Interviewer: The target is a DUF1707 domain-containing protein from Synechococcaceae cyanobacterium SM2_3_1: MDIASVRAIVDRALADGKLTAAEHDEIEAAILADGVVTVEEMELLESIAEQVRQGQIELIGPDGRPV

The starting nanobody, numbered sequentially, is: EVQLVESGGGLVQPGGSLRLSCAASGRTDGVNSMAWFRQAPGQEREFVAGIILRDGETLYADSVRGRFTNSRDNSKNTLYLQMNSLRAEDTAVYYCAAGMFSIPGALIPASAYLYWGQGTLVTVSS

This is the structural model for those sequences.
């Protein structure tokens, strides 16, 4: 899966400020699909982590509760 | 919040061994991987060893493979790094990190990890 597809998943998650376990799994699967993590994908992972640290994205566990 | 506290660093001669500990506390149910990074003076943090918590898969940087071993205790709240056959080049501050992604640690930049300990200094010197 290419970087544009990964960004689309992230954009949907950002729309409601919540990153679900399913979306998390989709992002990881997309990044690892070809066994190579590109610079663009690394930057996207950094951005996701920063948004979590800043409170822009709330992580939602498999039980539907914030983590 | 997740809190990570490293311990076990110290001064050791080349060829020696140390075991680092990282105690995790707080809301750990969002943590999917843990890793050790290290940073020598004037250098960027570099990945040392990582573990994916779901299945226990452990990955190592090439520079430490065969010498360092990740492990966890039965409580799964403490990550260990057993360091054998230490060399001067292993001198660094060692950091424990915890993150949300279950991607091999060599493929994830340090900034993708959400939680960090304060670091523990390892000095390998004759």
């Amino acid at each position: 899966m290419d970087i544009a597809s990964v960004r689309a998943i992230v954009d949907r998650a950002l729309a409601d400020g919540k990153l679900t376990a399913a979306e998390h799994d989709e992002i990881e699967a997309a990044i690892l699909a070809d066994g190579v993590v590109t610079v663009e994908e690394m930057e996207l992972l950094e951005s996701i982590a920063e948004q979590v640290r800043q409170g822009q994205i709330e992580l939602i566990g498999p039980d539907g509760r914030p983590v | 919040e997740v809190q990570l506290v490293e311990s076990g660093g110290g001064l050791v001669q080349p060829g020696g061994s140390l075991r680092l500990s990282c105690a995790a506390s707080g809301r750990t149910d969002g943590v999917n991987s843990m890793a050790w990074f290290r940073q020598a003076p004037g250098q960027e943090r570099e990945f040392v060893a990582g573990i994916i918590l779901r299945d226990g898969e452990t990955l190592y940087a090439d520079s430490v493979r065969g010498r360092f071993t990740n492990s966890r205790d039965n409580s799964k709240n403490t990550l260990y790094l057993q360091m054998n056959s230490l060399r001067a080049e292993d001198t660094a501050v060692y950091y424990c990190a915890a993150g949300m992604f279950s991607i091999p640690g060599a493929l994830i930049p340090a900034s993708a990890y959400l939680y960090w300990g304060q670091g523990t200094l390892v000095t390998v010197s004759s």

Designer: All structures and binding effects here are predicted by computer, not measured in a lab.

Interviewer: The first step is I103Q. In the binder's CDR3, Ile103 rests against target Leu32 and Leu45. What happens?

Designer: The design is predicted to bind far worse. Glutamine cannot be placed reliably, but a polar amide probably suits those two leucines poorly. Ile103 stays.

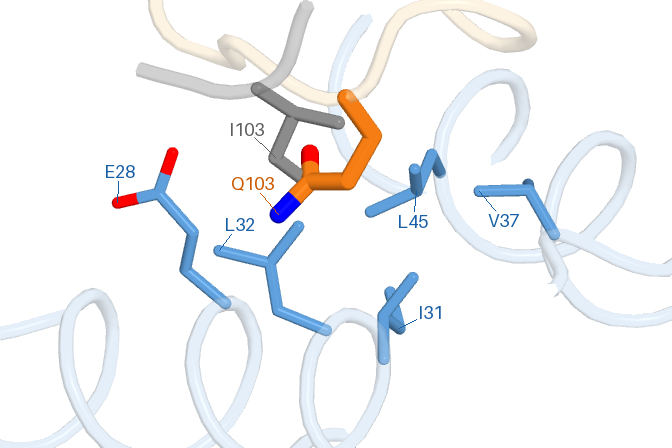
I103Q near target Leu32 and Leu45, with the old side chain gray, the new one orange and target residues blue. The close-ups each come from a single predicted structure, whose polar contacts are dashed; the description keeps to bonds found in a majority of the models.

Interviewer: What about M100I? Met100 touches target His24, Ile48 and Leu59, and its backbone hydrogen-bonds to His24.

Designer: Predicted affinity is about the same, so the baseline stands. Isoleucine still touches His24 and Leu59 but loses Ile48 and the hydrogen bond. A new contact between binder Ile103 and target Ile31 may compensate.

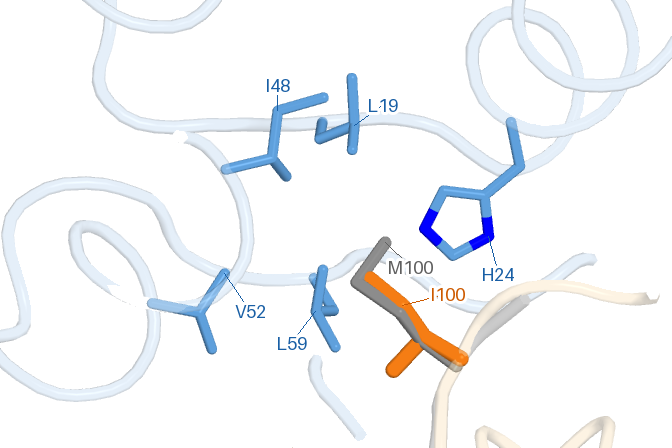
M100I beside target His24, Ile48 and Leu59.

Interviewer: And F101L? Phe101 sits among target His24, Glu28, Leu45 and Ile48.

Designer: It comes out behind in the prediction and is dropped. Leucine's position is uncertain, though it may be too small to fill the ring's space.

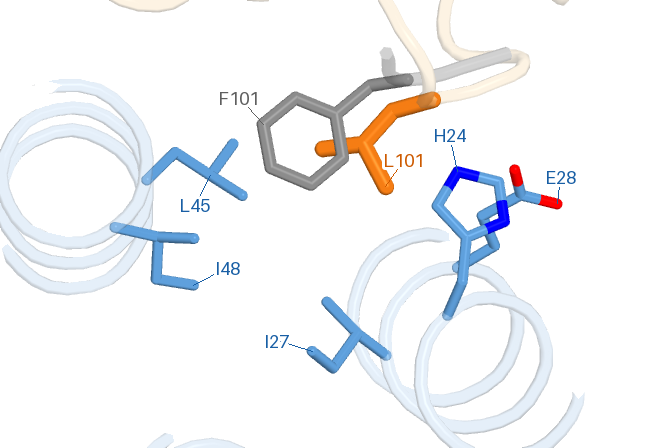
F101L among target His24, Glu28, Leu45 and Ile48.

Interviewer: L114T changes a leucine lying against target Ala49 and Val52.

Designer: Predicted binding hardly moves, and Leu114 remains. Threonine keeps only Val52, but gains elsewhere, including a salt bridge from binder Arg54 to target Glu28, may offset that.

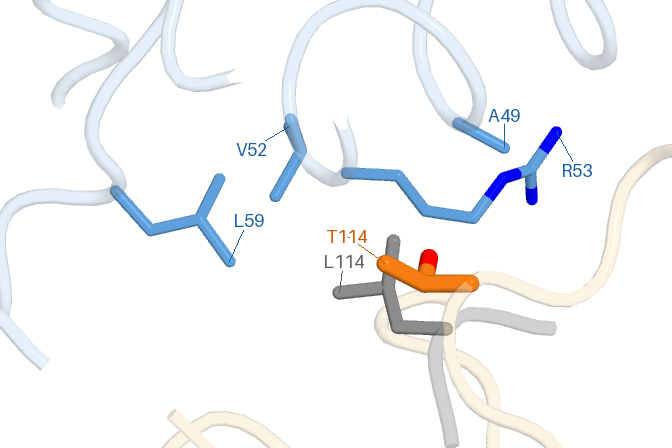
L114T next to target Ala49 and Val52.

Interviewer: How does P104G fare? Pro104 only grazes target Leu32.

Designer: It comes out level in the prediction and is not kept. Glycine makes no lasting contact, and binder Leu107 leaves target Val37, so neither contact seems essential.

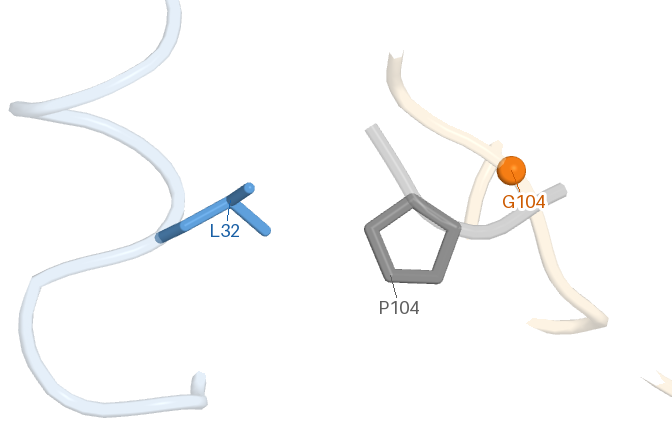
P104G near target Leu32.

Interviewer: The next step pairs G30M with S111R. Gly30, in CDR1, brushes target Val67. Ser111 hydrogen-bonds to target Glu46 and, through its backbone, to target Arg53.

Designer: The pair is predicted to bind better and becomes the baseline. Met30 spreads across target Ala21, His24, Leu59, Gly61 and Val67. Arg111 loses the hydrogen bond to Glu46 but still lies against it, and keeps the bond to Arg53 despite their like charges. Binder Arg27 also gains a salt bridge to target Asp63. Added burial or positive charge near Glu46 could help, but this step cannot separate them.

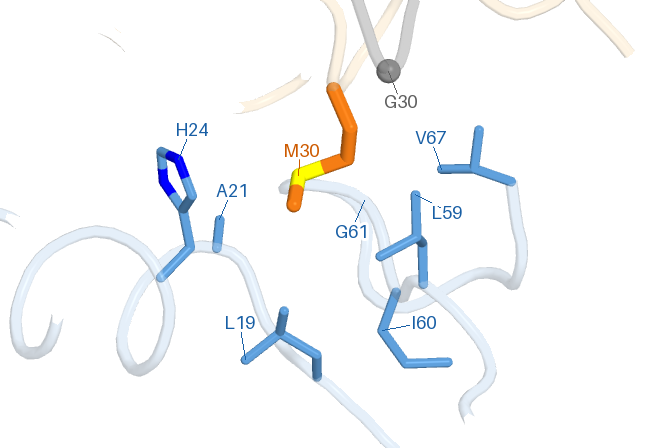
G30M with target Ala21, His24, Leu59, Gly61 and Val67.

Interviewer: What of I103W with L107R? Ile103 contacts target Leu32 and Leu45, while Leu107 skims target Met42.

Designer: This is expected to be a weaker binder, so both are dropped. Tryptophan trades Leu32 for Met42, and arginine finds no stable partner. The ring may be too bulky, though either substitution could be responsible.

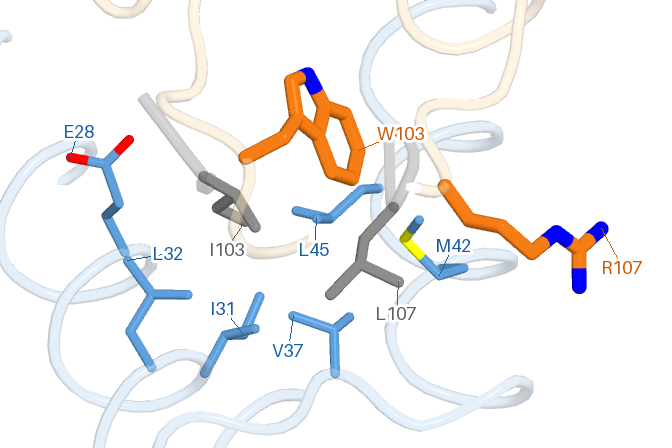
I103W and L107R near target Leu32, Met42 and Leu45.

Interviewer: N32I alters a CDR1 asparagine that just reaches target His24.

Designer: Predicted affinity is lower, and Asn32 stays. Isoleucine only brushes target His24 and Glu28, and the contacts do not explain the loss.

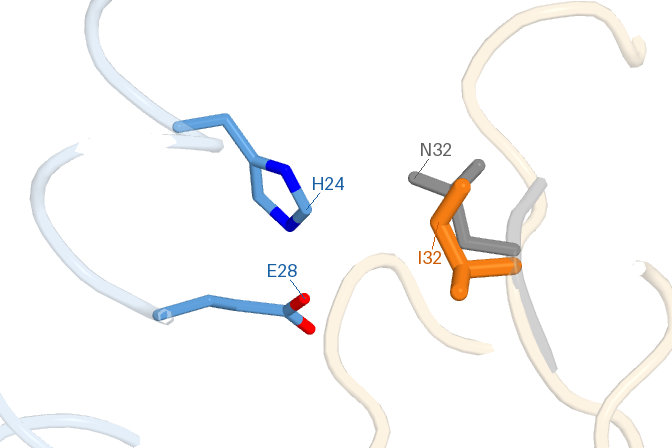
N32I beside target His24 and Glu28.

Interviewer: How about L114Y, at the leucine touching target Ala49 and Val52?

Designer: The prediction is essentially unchanged, so the baseline holds. Tyrosine hydrogen-bonds to target His24 and reaches Leu59, but binder Met100 loses its own bond to His24 and Met30 loses some packing. The changes may simply cancel.

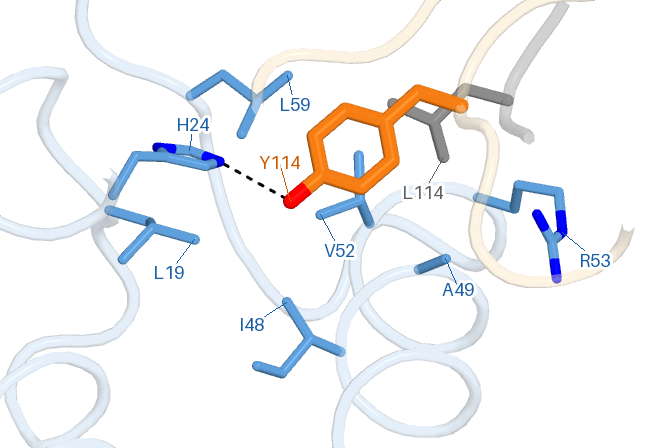
L114Y among target His24, Ala49, Val52 and Leu59.

Interviewer: Now M100Y with L107W. Met100 contacts target Leu19, His24 and Leu59, and Leu107 lightly touches target Met42.

Designer: Together they are predicted to bind worse, and neither is kept. Trp107 settles against target Val37 and Met42, but Tyr100 loses Leu19, and binder Met30 loses target Ala21 and His24. Tyrosine may crowd CDR1, although its effect is not isolated.

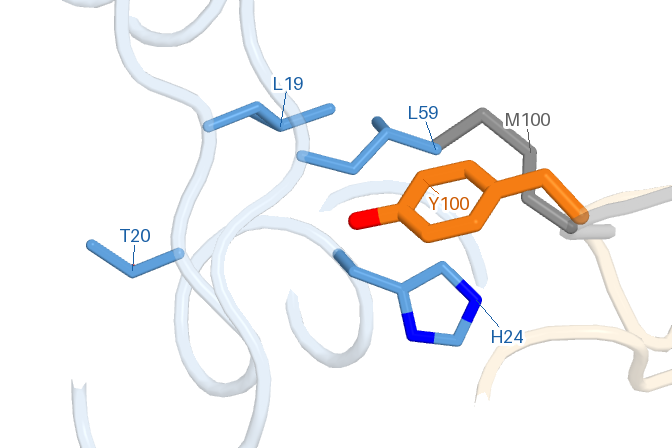
M100Y with target Leu19, His24 and Leu59.

Interviewer: M30G takes away the methionine covering target Ala21, His24, Leu59, Gly61 and Val67. What follows?

Designer: Predicted affinity stays about level, and the baseline keeps Met30. Glycine merely grazes Val67, so all that packing seems to add little. This points to S111R as the likelier source of the earlier gain.

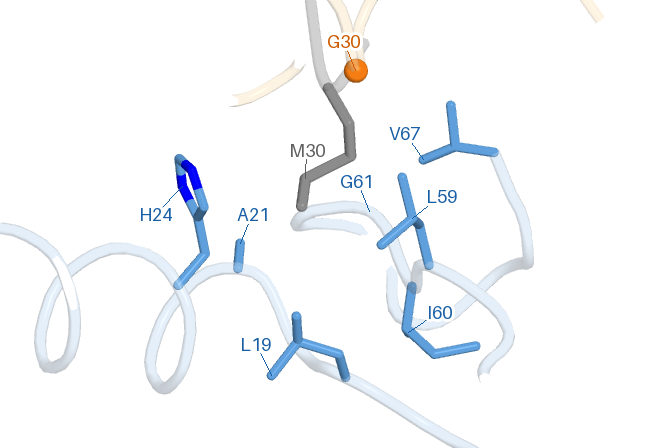
M30G near target Ala21, His24, Leu59 and Val67.

Interviewer: And P104F with A112V? In this baseline, Pro104 rests on target Leu32 and Ala112 on target Leu45.

Designer: The prediction shows no real difference, so neither carries forward. Phe104 has no persistent contact, and Val112 shifts to target Glu46. The extra bulk apparently finds nothing useful to fill.

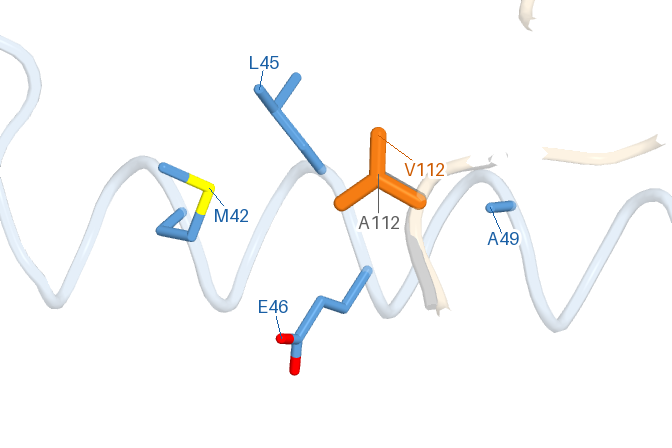
A112V beside target Leu45 and Glu46.

Interviewer: D29S replaces a CDR1 aspartate that touches target Pro62 and lies near target Asp63.

Designer: It comes out ahead in the prediction and becomes the baseline. Serine only skims target Gly61, Pro62 and Val67, and binder Arg27 loses its salt bridge. The benefit probably comes from relieving repulsion between the two aspartates.

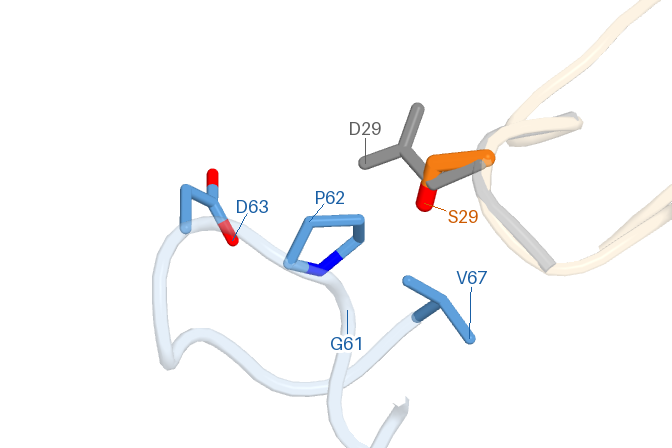
D29S near target Gly61, Pro62, Asp63 and Val67.

Interviewer: What about M30S with R111N? Met30 now touches target Ala21, Leu59, Gly61 and Val67. Arg111 lies against target Glu46, with its backbone bonded to target Arg53.

Designer: Predicted affinity is far lower, and both are dropped. Ser30 retains only Val67, while Asn111 keeps both contacts but has no charge. Hydrogen bonds from binder Arg27 to target Pro66 and binder Ser102 to target Glu28 also go. Since removing Met30 is tolerated in the earlier step, the lost charge is a plausible cause, though serine or the combination could matter.

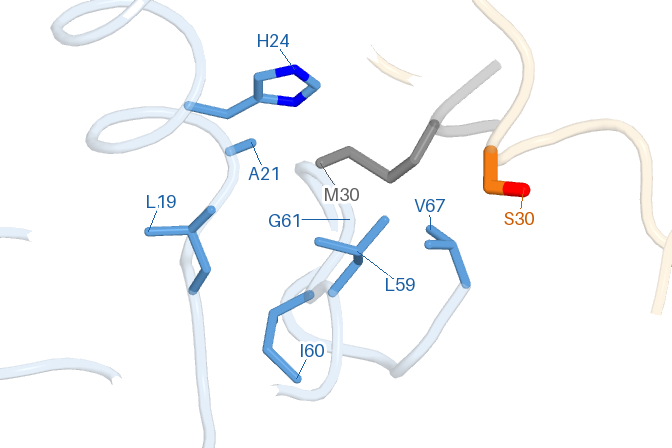
M30S with target Ala21, Leu59, Gly61 and Val67.

Interviewer: Y115F removes the hydroxyl from a tyrosine that scarcely reaches target Leu59.

Designer: The result is expected to be a weaker binder, so Tyr115 stays. Phenylalanine holds no consistent target contact. So small a contact change explains little, but the hydroxyl might support the loop's shape.

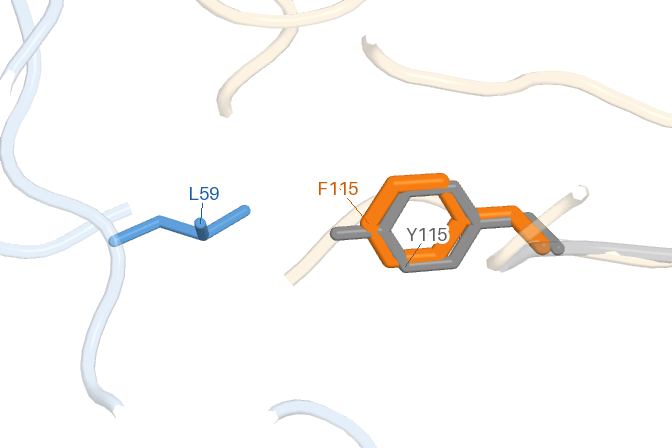
Y115F near target Leu59.

Interviewer: And P109R? Pro109 sits against target Met42 and Glu46.

Designer: This design is predicted to bind far better and becomes the baseline. Arginine keeps both contacts and adds a salt bridge to Glu46. That pairing likely outweighs a few contacts lost elsewhere in CDR3.

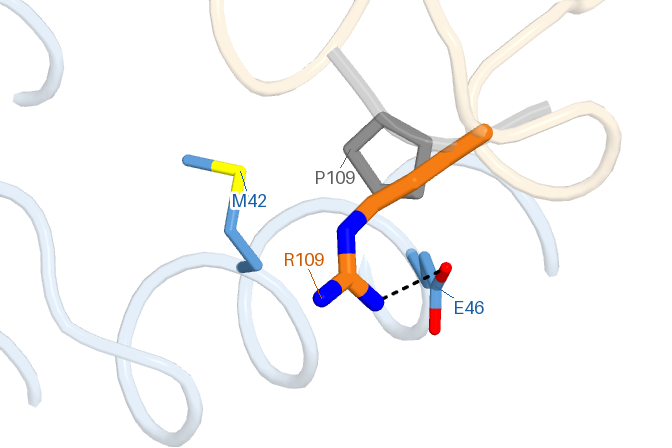
P109R beside target Met42 and Glu46.

Interviewer: What does R111N do alone? Arg111 now forms a salt bridge with target Glu46, alongside its backbone bond to target Arg53.

Designer: Predicted binding is about the same, and Arg111 stays. Asparagine loses the salt bridge but keeps the packing and backbone bond. With binder Arg109 already pairing with Glu46, a second arginine may be dispensable. That could explain the contrast with the M30S and R111N step, which has no Arg109.

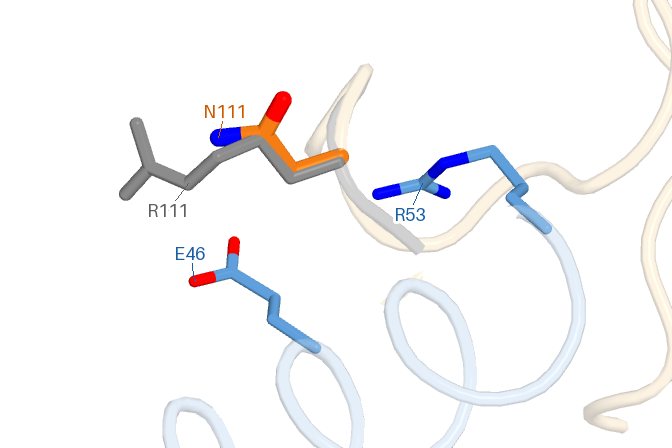
R111N next to target Glu46 and Arg53.

Interviewer: Which design is best overall?

Designer: The one carrying D29S, G30M, P109R and S111R, which is predicted to bind far better than the start, with a confidently modelled interface: EVQLVESGGGLVQPGGSLRLSCAASGRTSMVNSMAWFRQAPGQEREFVAGIILRDGETLYADSVRGRFTNSRDNSKNTLYLQMNSLRAEDTAVYYCAAGMFSIPGALIRARAYLYWGQGTLVTVSS

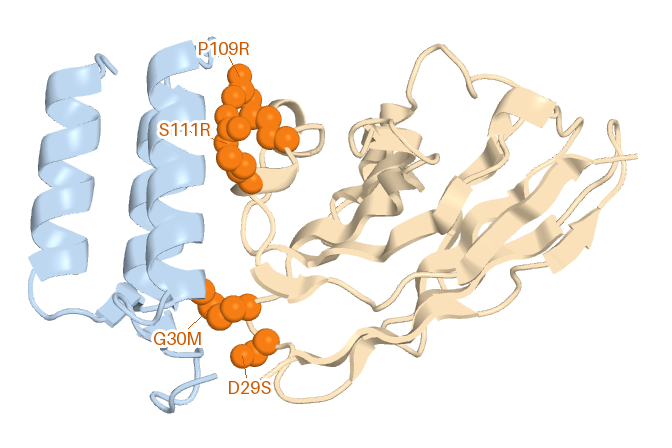
The final complex, with the target pale blue, the binder pale orange and side chains that differ from the start as orange spheres.

Interviewer: So what does this target want from a binder?

Designer: The predictions favor a hydrophobic CDR3 core: methionine or isoleucine at 100 against target His24 and Leu59, Phe101 against target Leu45 and Ile48, and Ile103 against target Leu32 and Leu45. The binder's backbone adds hydrogen bonds from position 100 to target His24, from 102 to Glu28, and from 111 and 113 to Arg53.

Around that core, the predicted gains seem to follow charge. They favor arginine near target Glu46, most clearly at binder position 109, and neutral serine over aspartate at 29, near target Asp63. Binder positions 30, 104 and 114 tolerate some variety, and extra contacts there need not raise predicted affinity.

The predictions argue against glutamine at 103, leucine at 101, isoleucine at 32 and phenylalanine at 115. Large aromatics at 100 or 103 also look unfavorable, though that evidence comes only from paired substitutions.